The site on this target, a DUF6894 domain-containing protein from an unclassified Sphingobium, posed a mixed chemical problem. Aromatic and aliphatic side chains on its helices and strands lay alongside loops rich in acids, and covering such a surface can strip water from charged groups as well as oily ones.

Target sequence: MARYYFHVRDRSGISLDPEGVLLPDFAAARDYAIAGARSLICEEISRGVLDLGGSIQIADEHGQTIFILSFDEAVSHPED

Starting nanobody (VHH) sequence: QVQLVETGGGLVQAGGSLRLSCVASGGTSSIQTMGWFRQAPGKERDFVAGILTINDNTYYQDSVKGRFTISRDNAKNTVYLQMNSLKPEDTAVYYCKANVPRRSGGSYFYGVWGRGTLVTVSS

Backbone model:
């Protein structure tokens, strides 16, 4: 169990996650990021705006980026 | 705009049980996690239990494993904390938290907290 931070990069720059989220493992952090990206994309579409060039950077408690999920990966990420 | 309301706190004797409820309202479809934290007098707020809304995976602080169970109903708007075998050390204000990936004031991710419900465990 560890705290993960979900920083968002888009056309406006980077928006830092000031709080982080306590999650059981990295697999849970990646699932959280995928669901989060999909939610953000849906919100943009309902405003008539879409930028799939954005990404979520997953960082650990030490501030090190451990994974980068692009928005287009979140929507083109097929199930088995 | 997500709002959380906790209920179910009260006074109980050691060895007893309580069930806390947290009802979420206002834009709840975007909630990615829900969970419980607690704060004893003079201490920092500590994690108790959490649940991922995508797959209902649950996780617990070691001190409550086997005694506490977090669960969520079908509507996904309410989480529960079933607290069994309560000890005086469990006395605290219990807070519900939800994590939401939503643009708010220039931030994309933020936590929402309930107002808390007091649990007192007497010996």
């Amino acid at each position: 169990m560890a705290r993960y931070y979900f920083h968002v990069r888009d056309r406006s720059g980077i928006s830092l996650d000031p709080e982080g989220v306590l999650l059981p493992d990295f697999a849970a952090a990646r699932d959280y990021a995928i669901a989060g990206a999909r939610s953000l994309i849906c919100e943009e579409i309902s405003r008539g705006v879409l930028d799939l060039g954005g990404s979520i950077q997953i960082a650990d408690e030490h501030g090190q980026t451990i994974f980068i999920l692009s928005f287009d990966e979140a929507v083109s990420h097929p199930e088995d | 705009q997500v709002q959380l309301v906790e209920t179910g706190g009260g006074l109980v004797q050691a060895g007893g049980s309580l069930r806390l409820s947290c009802v979420a309202s206002g834009g709840t479809s975007s909630i990615q996690t829900m969970g419980w934290f607690r704060q004893a007098p003079g201490k920092e707020r500590d994690f108790v239990a959490g649940i991922l809304t995508i797959n209902d995976n649950t996780y617990y602080q070691d001190s409550v494993k086997g005694r506490f169970t977090i669960s969520r109903d079908n509507a996904k708007n309410t989480v529960y904390l079933q607290m069994n075998s309560l000890k005086p050390e469990d006395t605290a204000v219990y807070y519900c938290k939800a994590n939401v990936p939503r643009r708010s004031g220039g931030s994309y991710f933020y936590g929402v907290w309930g107002r808390g419900t007091l649990v007192t465990v007497s010996s």

All structures and outcomes here were computed, so statements about binding describe predicted interface quality, untested by experiment. Residues are numbered sequentially along each chain, without an antibody scheme. Each round modified the best design so far, called the reference.

## Round 1: Y108Q

Replacing Tyr108 in CDR3 with glutamine left predicted affinity about the same. The tyrosine had rested against target Val8, Asp10, Ser15 and Leu40 and hydrogen-bonded to Asp10, whereas glutamine bonded to the backbone of target Leu16. Elsewhere, a salt bridge to target Glu43 disappeared, but new hydrogen bonds to Asp31 and Gly36 may have compensated. The starting design remained the reference.

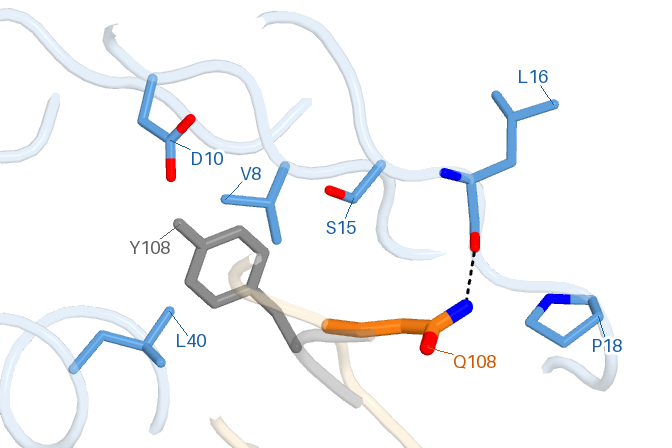
Y108Q near target Val8, Asp10, Leu16 and Leu40, with the old side chain gray, the new one orange and target residues blue. In every panel, a dashed line is a polar contact in that particular model; the discussion ignores those that don't recur across predictions.

## Round 2: Y108F

Phenylalanine at the same position brought a predicted loss and was dropped. The variant could not be placed reliably on the target. Since glutamine was tolerated, hydrogen-bonding ability probably mattered more here than the ring alone.

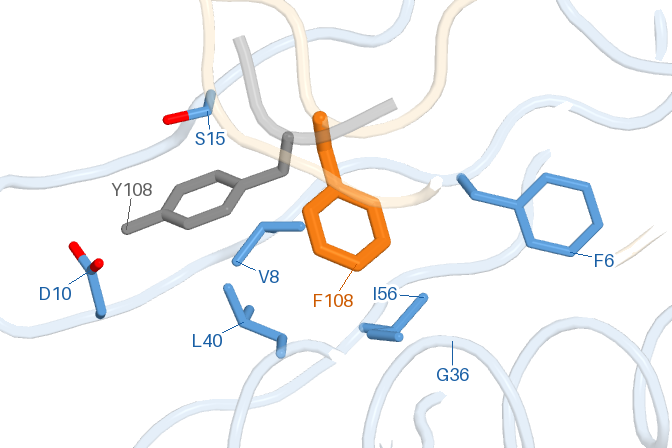
Y108F beside target Val8, Asp10, Ser15 and Leu40.

## Round 3: G106S

With serine replacing Gly106 in CDR3, predicted affinity held steady, and the reference stood. Glycine's backbone hydrogen bond to target Ser15 gave way to glancing contact with Ser15 and Leu16, while binder Phe109 reached target Gly36. That bond appeared dispensable.

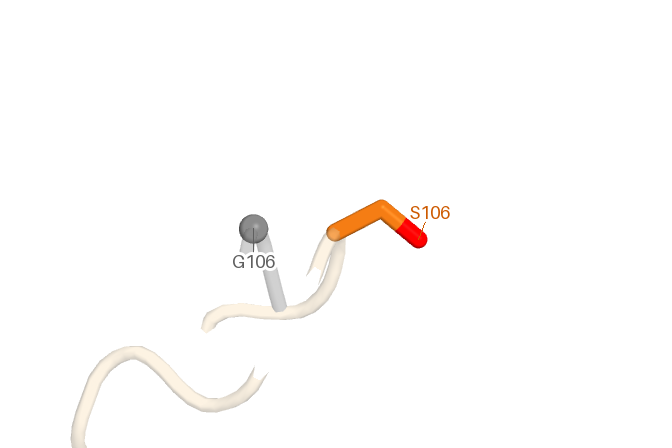
G106S, with no target residue near enough to draw.

## Round 4: Y110D

Predicted affinity fell when aspartate replaced Tyr110 in CDR3, so tyrosine stayed. It had only grazed target Glu19, and the variant yielded no dependable model. Repulsion between the new carboxylate and that acidic loop was one plausible cause.

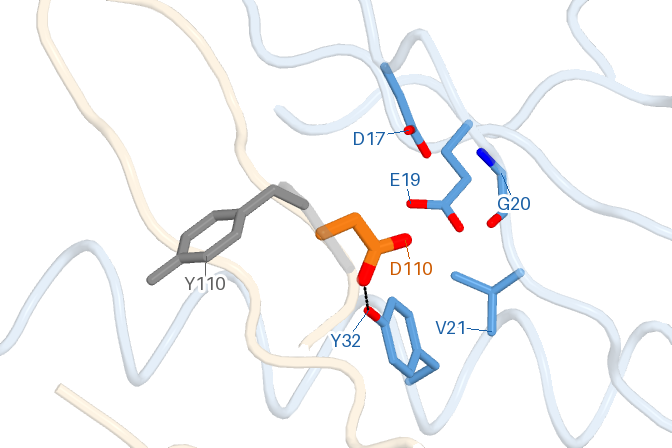
Y110D near target Asp17, Glu19 and Val21.

## Round 5: Y59S

Changing Tyr59 in CDR2 to serine caused a large predicted loss and was not kept. Tyrosine had covered target Met1, Leu22, Leu23 and Pro24 while hydrogen-bonding to the Leu22 backbone. The variant's binding mode was uncertain, but serine was probably too small to cover this hydrophobic patch.

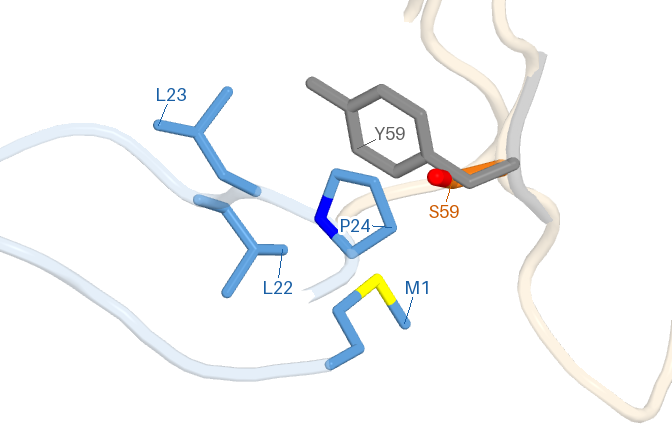
Y59S laid onto the earlier design's pose, beside target Met1, Leu22, Leu23 and Pro24.

## Round 6: R102G, R103Y, F109Y

These three CDR3 replacements were expected to make a much weaker binder and were discarded. Binder Arg102 and Arg103 had formed salt bridges with target Glu43 and Asp10, respectively, and binder Phe109 had nestled among target Phe6, Val8, Tyr32 and Ile56. No trustworthy complex emerged. Losing the charges or burying a hydroxyl could each have hurt, and the effects could not be separated.

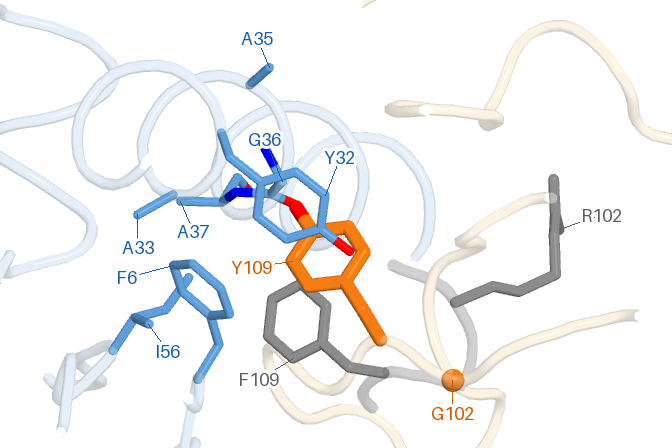
F109Y and R102G laid onto the earlier design's pose, with target Phe6, Tyr32 and Ile56.

## Round 7: R102V

Valine in place of Arg102 in CDR3 made little difference to predicted affinity and was not adopted. It exchanged the salt bridge with target Glu43 for nonpolar contact with Val8, and other binder residues gained contacts with target Asp31, Tyr32 and Gly36. The bridge therefore seemed replaceable.

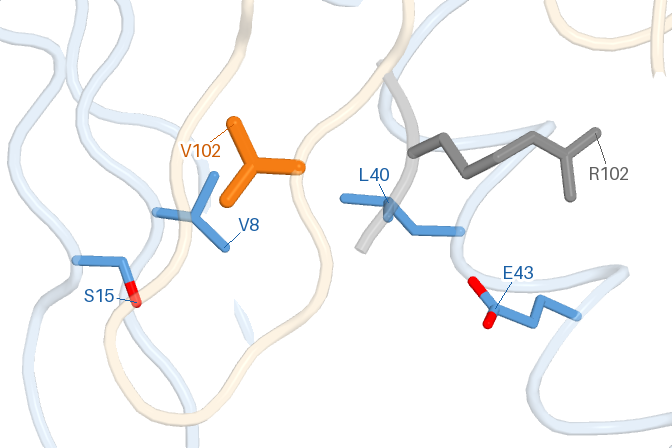
R102V with target Val8, Ser15, Leu40 and Glu43.

## Round 8: P101S

Replacing Pro101 in CDR3 with serine produced a large predicted gain, and the variant became the reference. Serine kept the contact with target Gly36 and added a backbone hydrogen bond to Ser39. Binder Asn55 also bonded to target Asp31, and binder Phe109 met target Gly36. Proline restricts the backbone and lacks an amide hydrogen, so its removal may have let the loop settle against the helix.

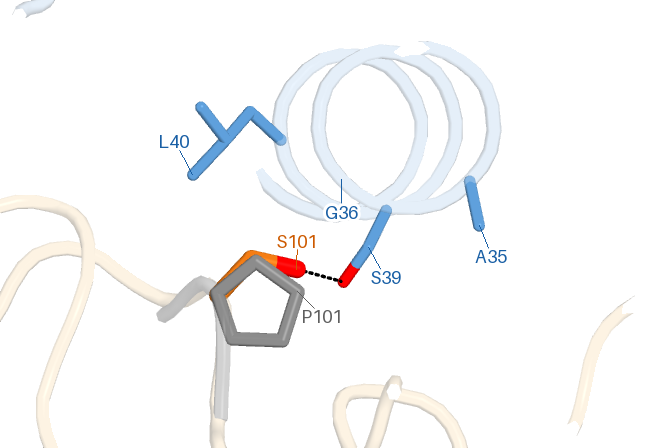
P101S against target Ala35, Gly36, Ser39 and Leu40.

## Round 9: M34V

Predicted affinity was essentially unchanged when valine replaced Met34 in CDR1. Neither residue made lasting contact with the target, which probably explained the indifference. Methionine was retained.

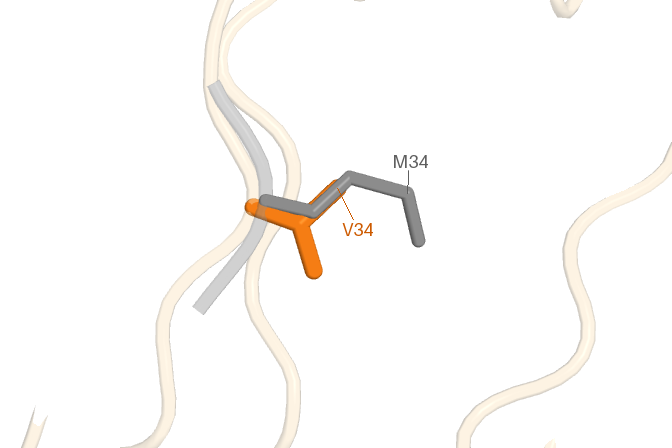
M34V, with no target residue within drawing distance.

## Round 10: Q32W, R102Y, G111Y

With Q32W in CDR1 and R102Y and G111Y in CDR3, predicted affinity decreased sharply, leaving the reference in place. Tryptophan kept glutamine's helix contacts and added target Ser39. Binder Tyr102 lost the salt bridge to target Glu43, while binder Tyr111 traded a backbone hydrogen bond to target Glu19 for packing there and a bond to Asp17. Farther away, binder Phe47 and Tyr59 lost contact with target Leu22 and Met1, respectively. The bulky rings may together have shifted the binder, though none could be blamed individually.

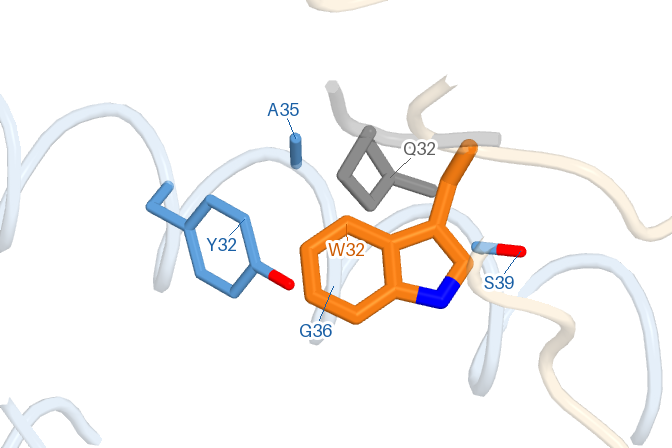
Q32W beside target Tyr32, Ala35, Gly36 and Ser39.

## Round 11: T33Q

Exchanging Thr33 in CDR1 for glutamine gave a predicted gain and was carried forward. Both residues leaned on target Tyr32, so the local contacts did not explain it. The benefit may have been indirect, as binder Tyr59 gained packing against target Leu22 and binder Arg103 made a backbone hydrogen bond to target Glu43.

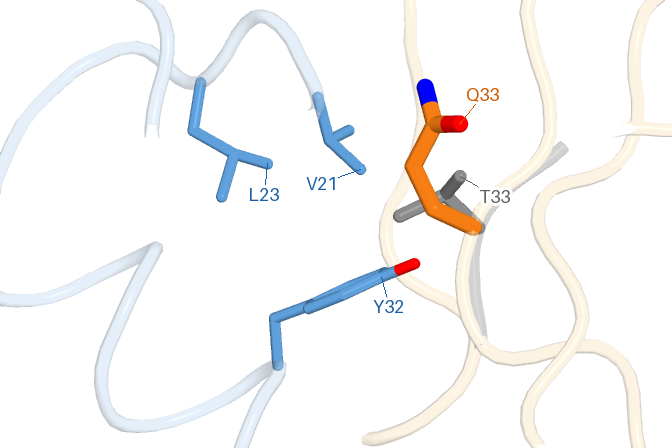
T33Q near target Val21, Leu23 and Tyr32.

## Round 12: I54V

Shortening Ile54 in CDR2 to valine left predicted affinity level, and isoleucine stayed. Both touched target Ala35, suggesting that the extra carbon contributed little.

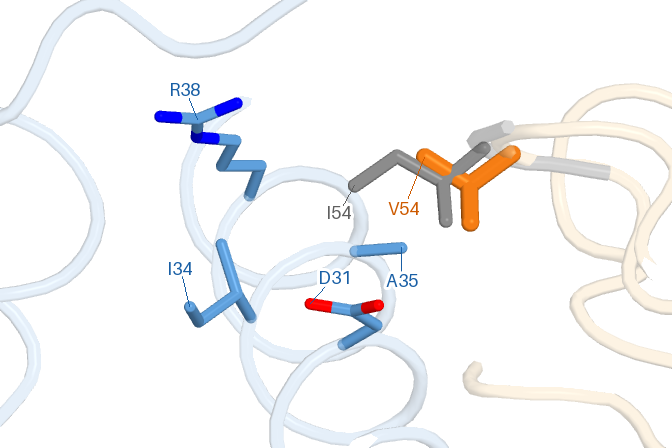
I54V with target Asp31, Ile34, Ala35 and Arg38.

## Round 13: Q32L, S101I, F109Y

Combining Q32L in CDR1 with S101I and F109Y in CDR3 increased predicted affinity, and all three entered the reference. Leucine preserved the contacts with target Tyr32, Ala35 and Gly36. Binder Ile101 gave up the bond to target Ser39 but lay against Phe6, Tyr32, Gly36 and Leu40, partly taking over from residue 109 of the binder, which no longer engaged steadily. Binder Tyr110 reached target Val8, while CDR2 lost contacts with target Ala28, Asp31 and Ala35. Hydrophobic repacking of CDR3 was a plausible explanation, but no replacement was tested alone.

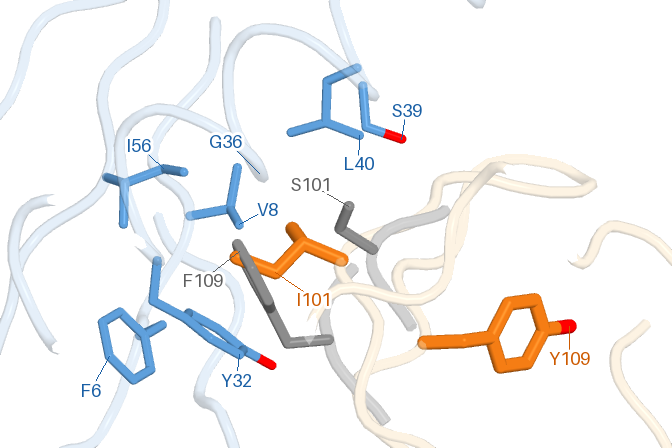
S101I and F109Y with target Phe6, Val8, Tyr32, Gly36 and Leu40.

## Round 14: S30G, L32Q, I101P

S30G and L32Q in CDR1, together with I101P in CDR3, led to a large predicted loss and were set aside. Binder Ser30 had merely brushed target Ser39, whereas binder Leu32 and Ile101 had both covered target Tyr32 and Gly36. The variant had no convincing placement. As in round 6, it paired Pro101 with Tyr109, perhaps leaving neither able to fill the hollow by target Phe6, although the other replacements clouded that reading.

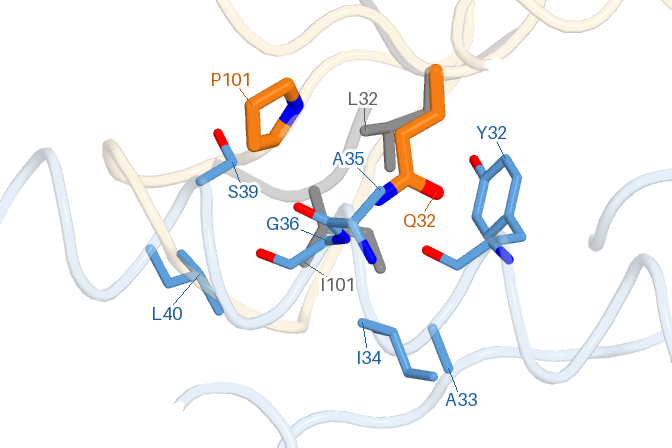
I101P and L32Q laid onto the earlier design's pose, with target Tyr32, Ala35, Gly36 and Leu40.

## Round 15: L32F, Y59M, K97T

After these replacements, in CDR1, CDR2 and CDR3 respectively, predicted affinity fell steeply, and none was kept. Binder Phe32 lost contact with target Gly36. Methionine covered the same patch as Tyr59 but lacked its hydrogen bond to target Leu22, and threonine removed the salt bridge from binder Lys97 to target Glu19. Binder Gln33 left target Val21 and Tyr32 to bond with the Leu22 backbone. Any of these changes could have contributed.

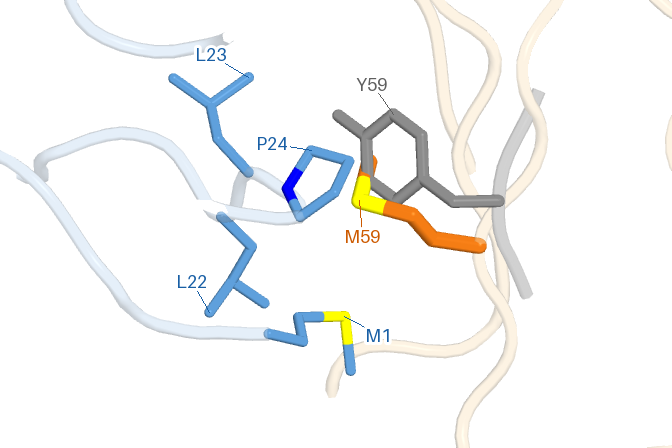
Y59M against target Met1, Leu22, Leu23 and Pro24.

## Round 16: L32N, Y59A, S104Y

This variant, again with one replacement per CDR, was expected to be a far weaker binder and did not displace the reference. Binder Asn32 missed target Gly36, and alanine kept only the Met1 contact from Tyr59's patch on the target, losing the hydrogen bond too. Neither serine nor tyrosine at binder position 104 engaged steadily. Given round 5, losing Tyr59 was the likeliest cause, though it was not isolated here.

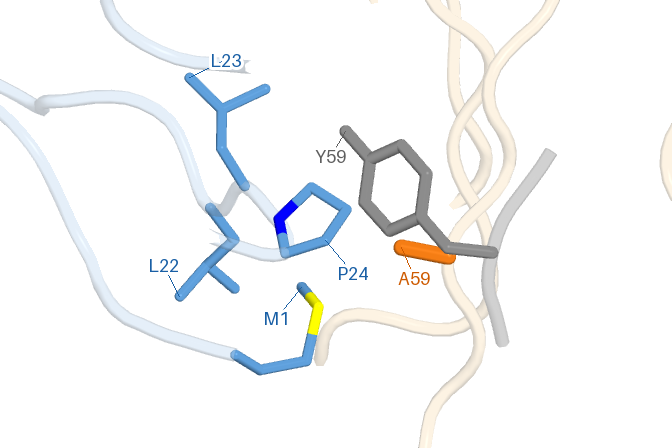
Y59A near target Met1, Leu22, Leu23 and Pro24.

## The resulting design

The best design came from round 13 and differed from the start by Q32L, T33Q, P101I and F109Y. It was expected to be a much stronger binder than the starting nanobody, and its interface was modelled with confidence.

Final sequence: QVQLVETGGGLVQAGGSLRLSCVASGGTSSILQMGWFRQAPGKERDFVAGILTINDNTYYQDSVKGRFTISRDNAKNTVYLQMNSLKPEDTAVYYCKANVIRRSGGSYYYGVWGRGTLVTVSS

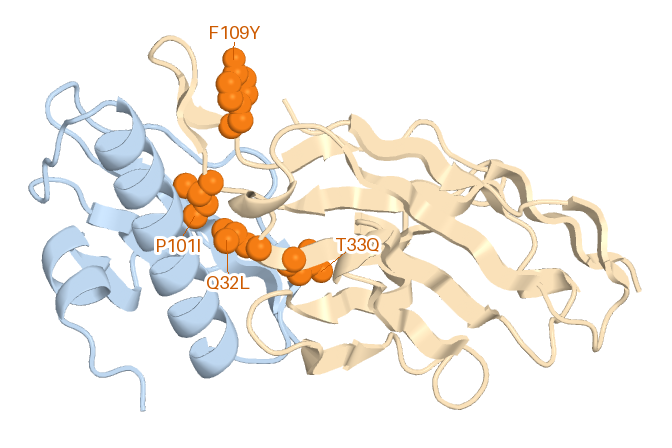
The final complex, with the target pale blue, the binder pale orange and side chains that differ from the start as orange spheres.

The predictions favored hydrophobic coverage secured by polar contacts. The clearest anchor was binder Tyr59, whose ring covered target Met1 and Leu22 to Pro24 and which also bonded to the backbone there. Along the target helix around Tyr32 and Gly36, they favored binder Gln33 and a residue other than proline at 101. Serine served, and the best combination placed aliphatic side chains at binder positions 32 and 101 alongside Tyr109.

Toward the target's acidic residues, the favored design kept a hydrogen-bonding side chain at 108, Tyr110 along the target loop from Ser15 to Pro18, and salt bridges from Lys97 and Arg102 to target Glu19 and Glu43. Valine was tolerated at binder position 102, as were modest changes at 34, 54 and 106. The predictions argued against shrinking Tyr59, placing phenylalanine at 108 or aspartate at 110, and, less certainly, pairing Pro101 with Tyr109 or adding several bulky aromatics at once.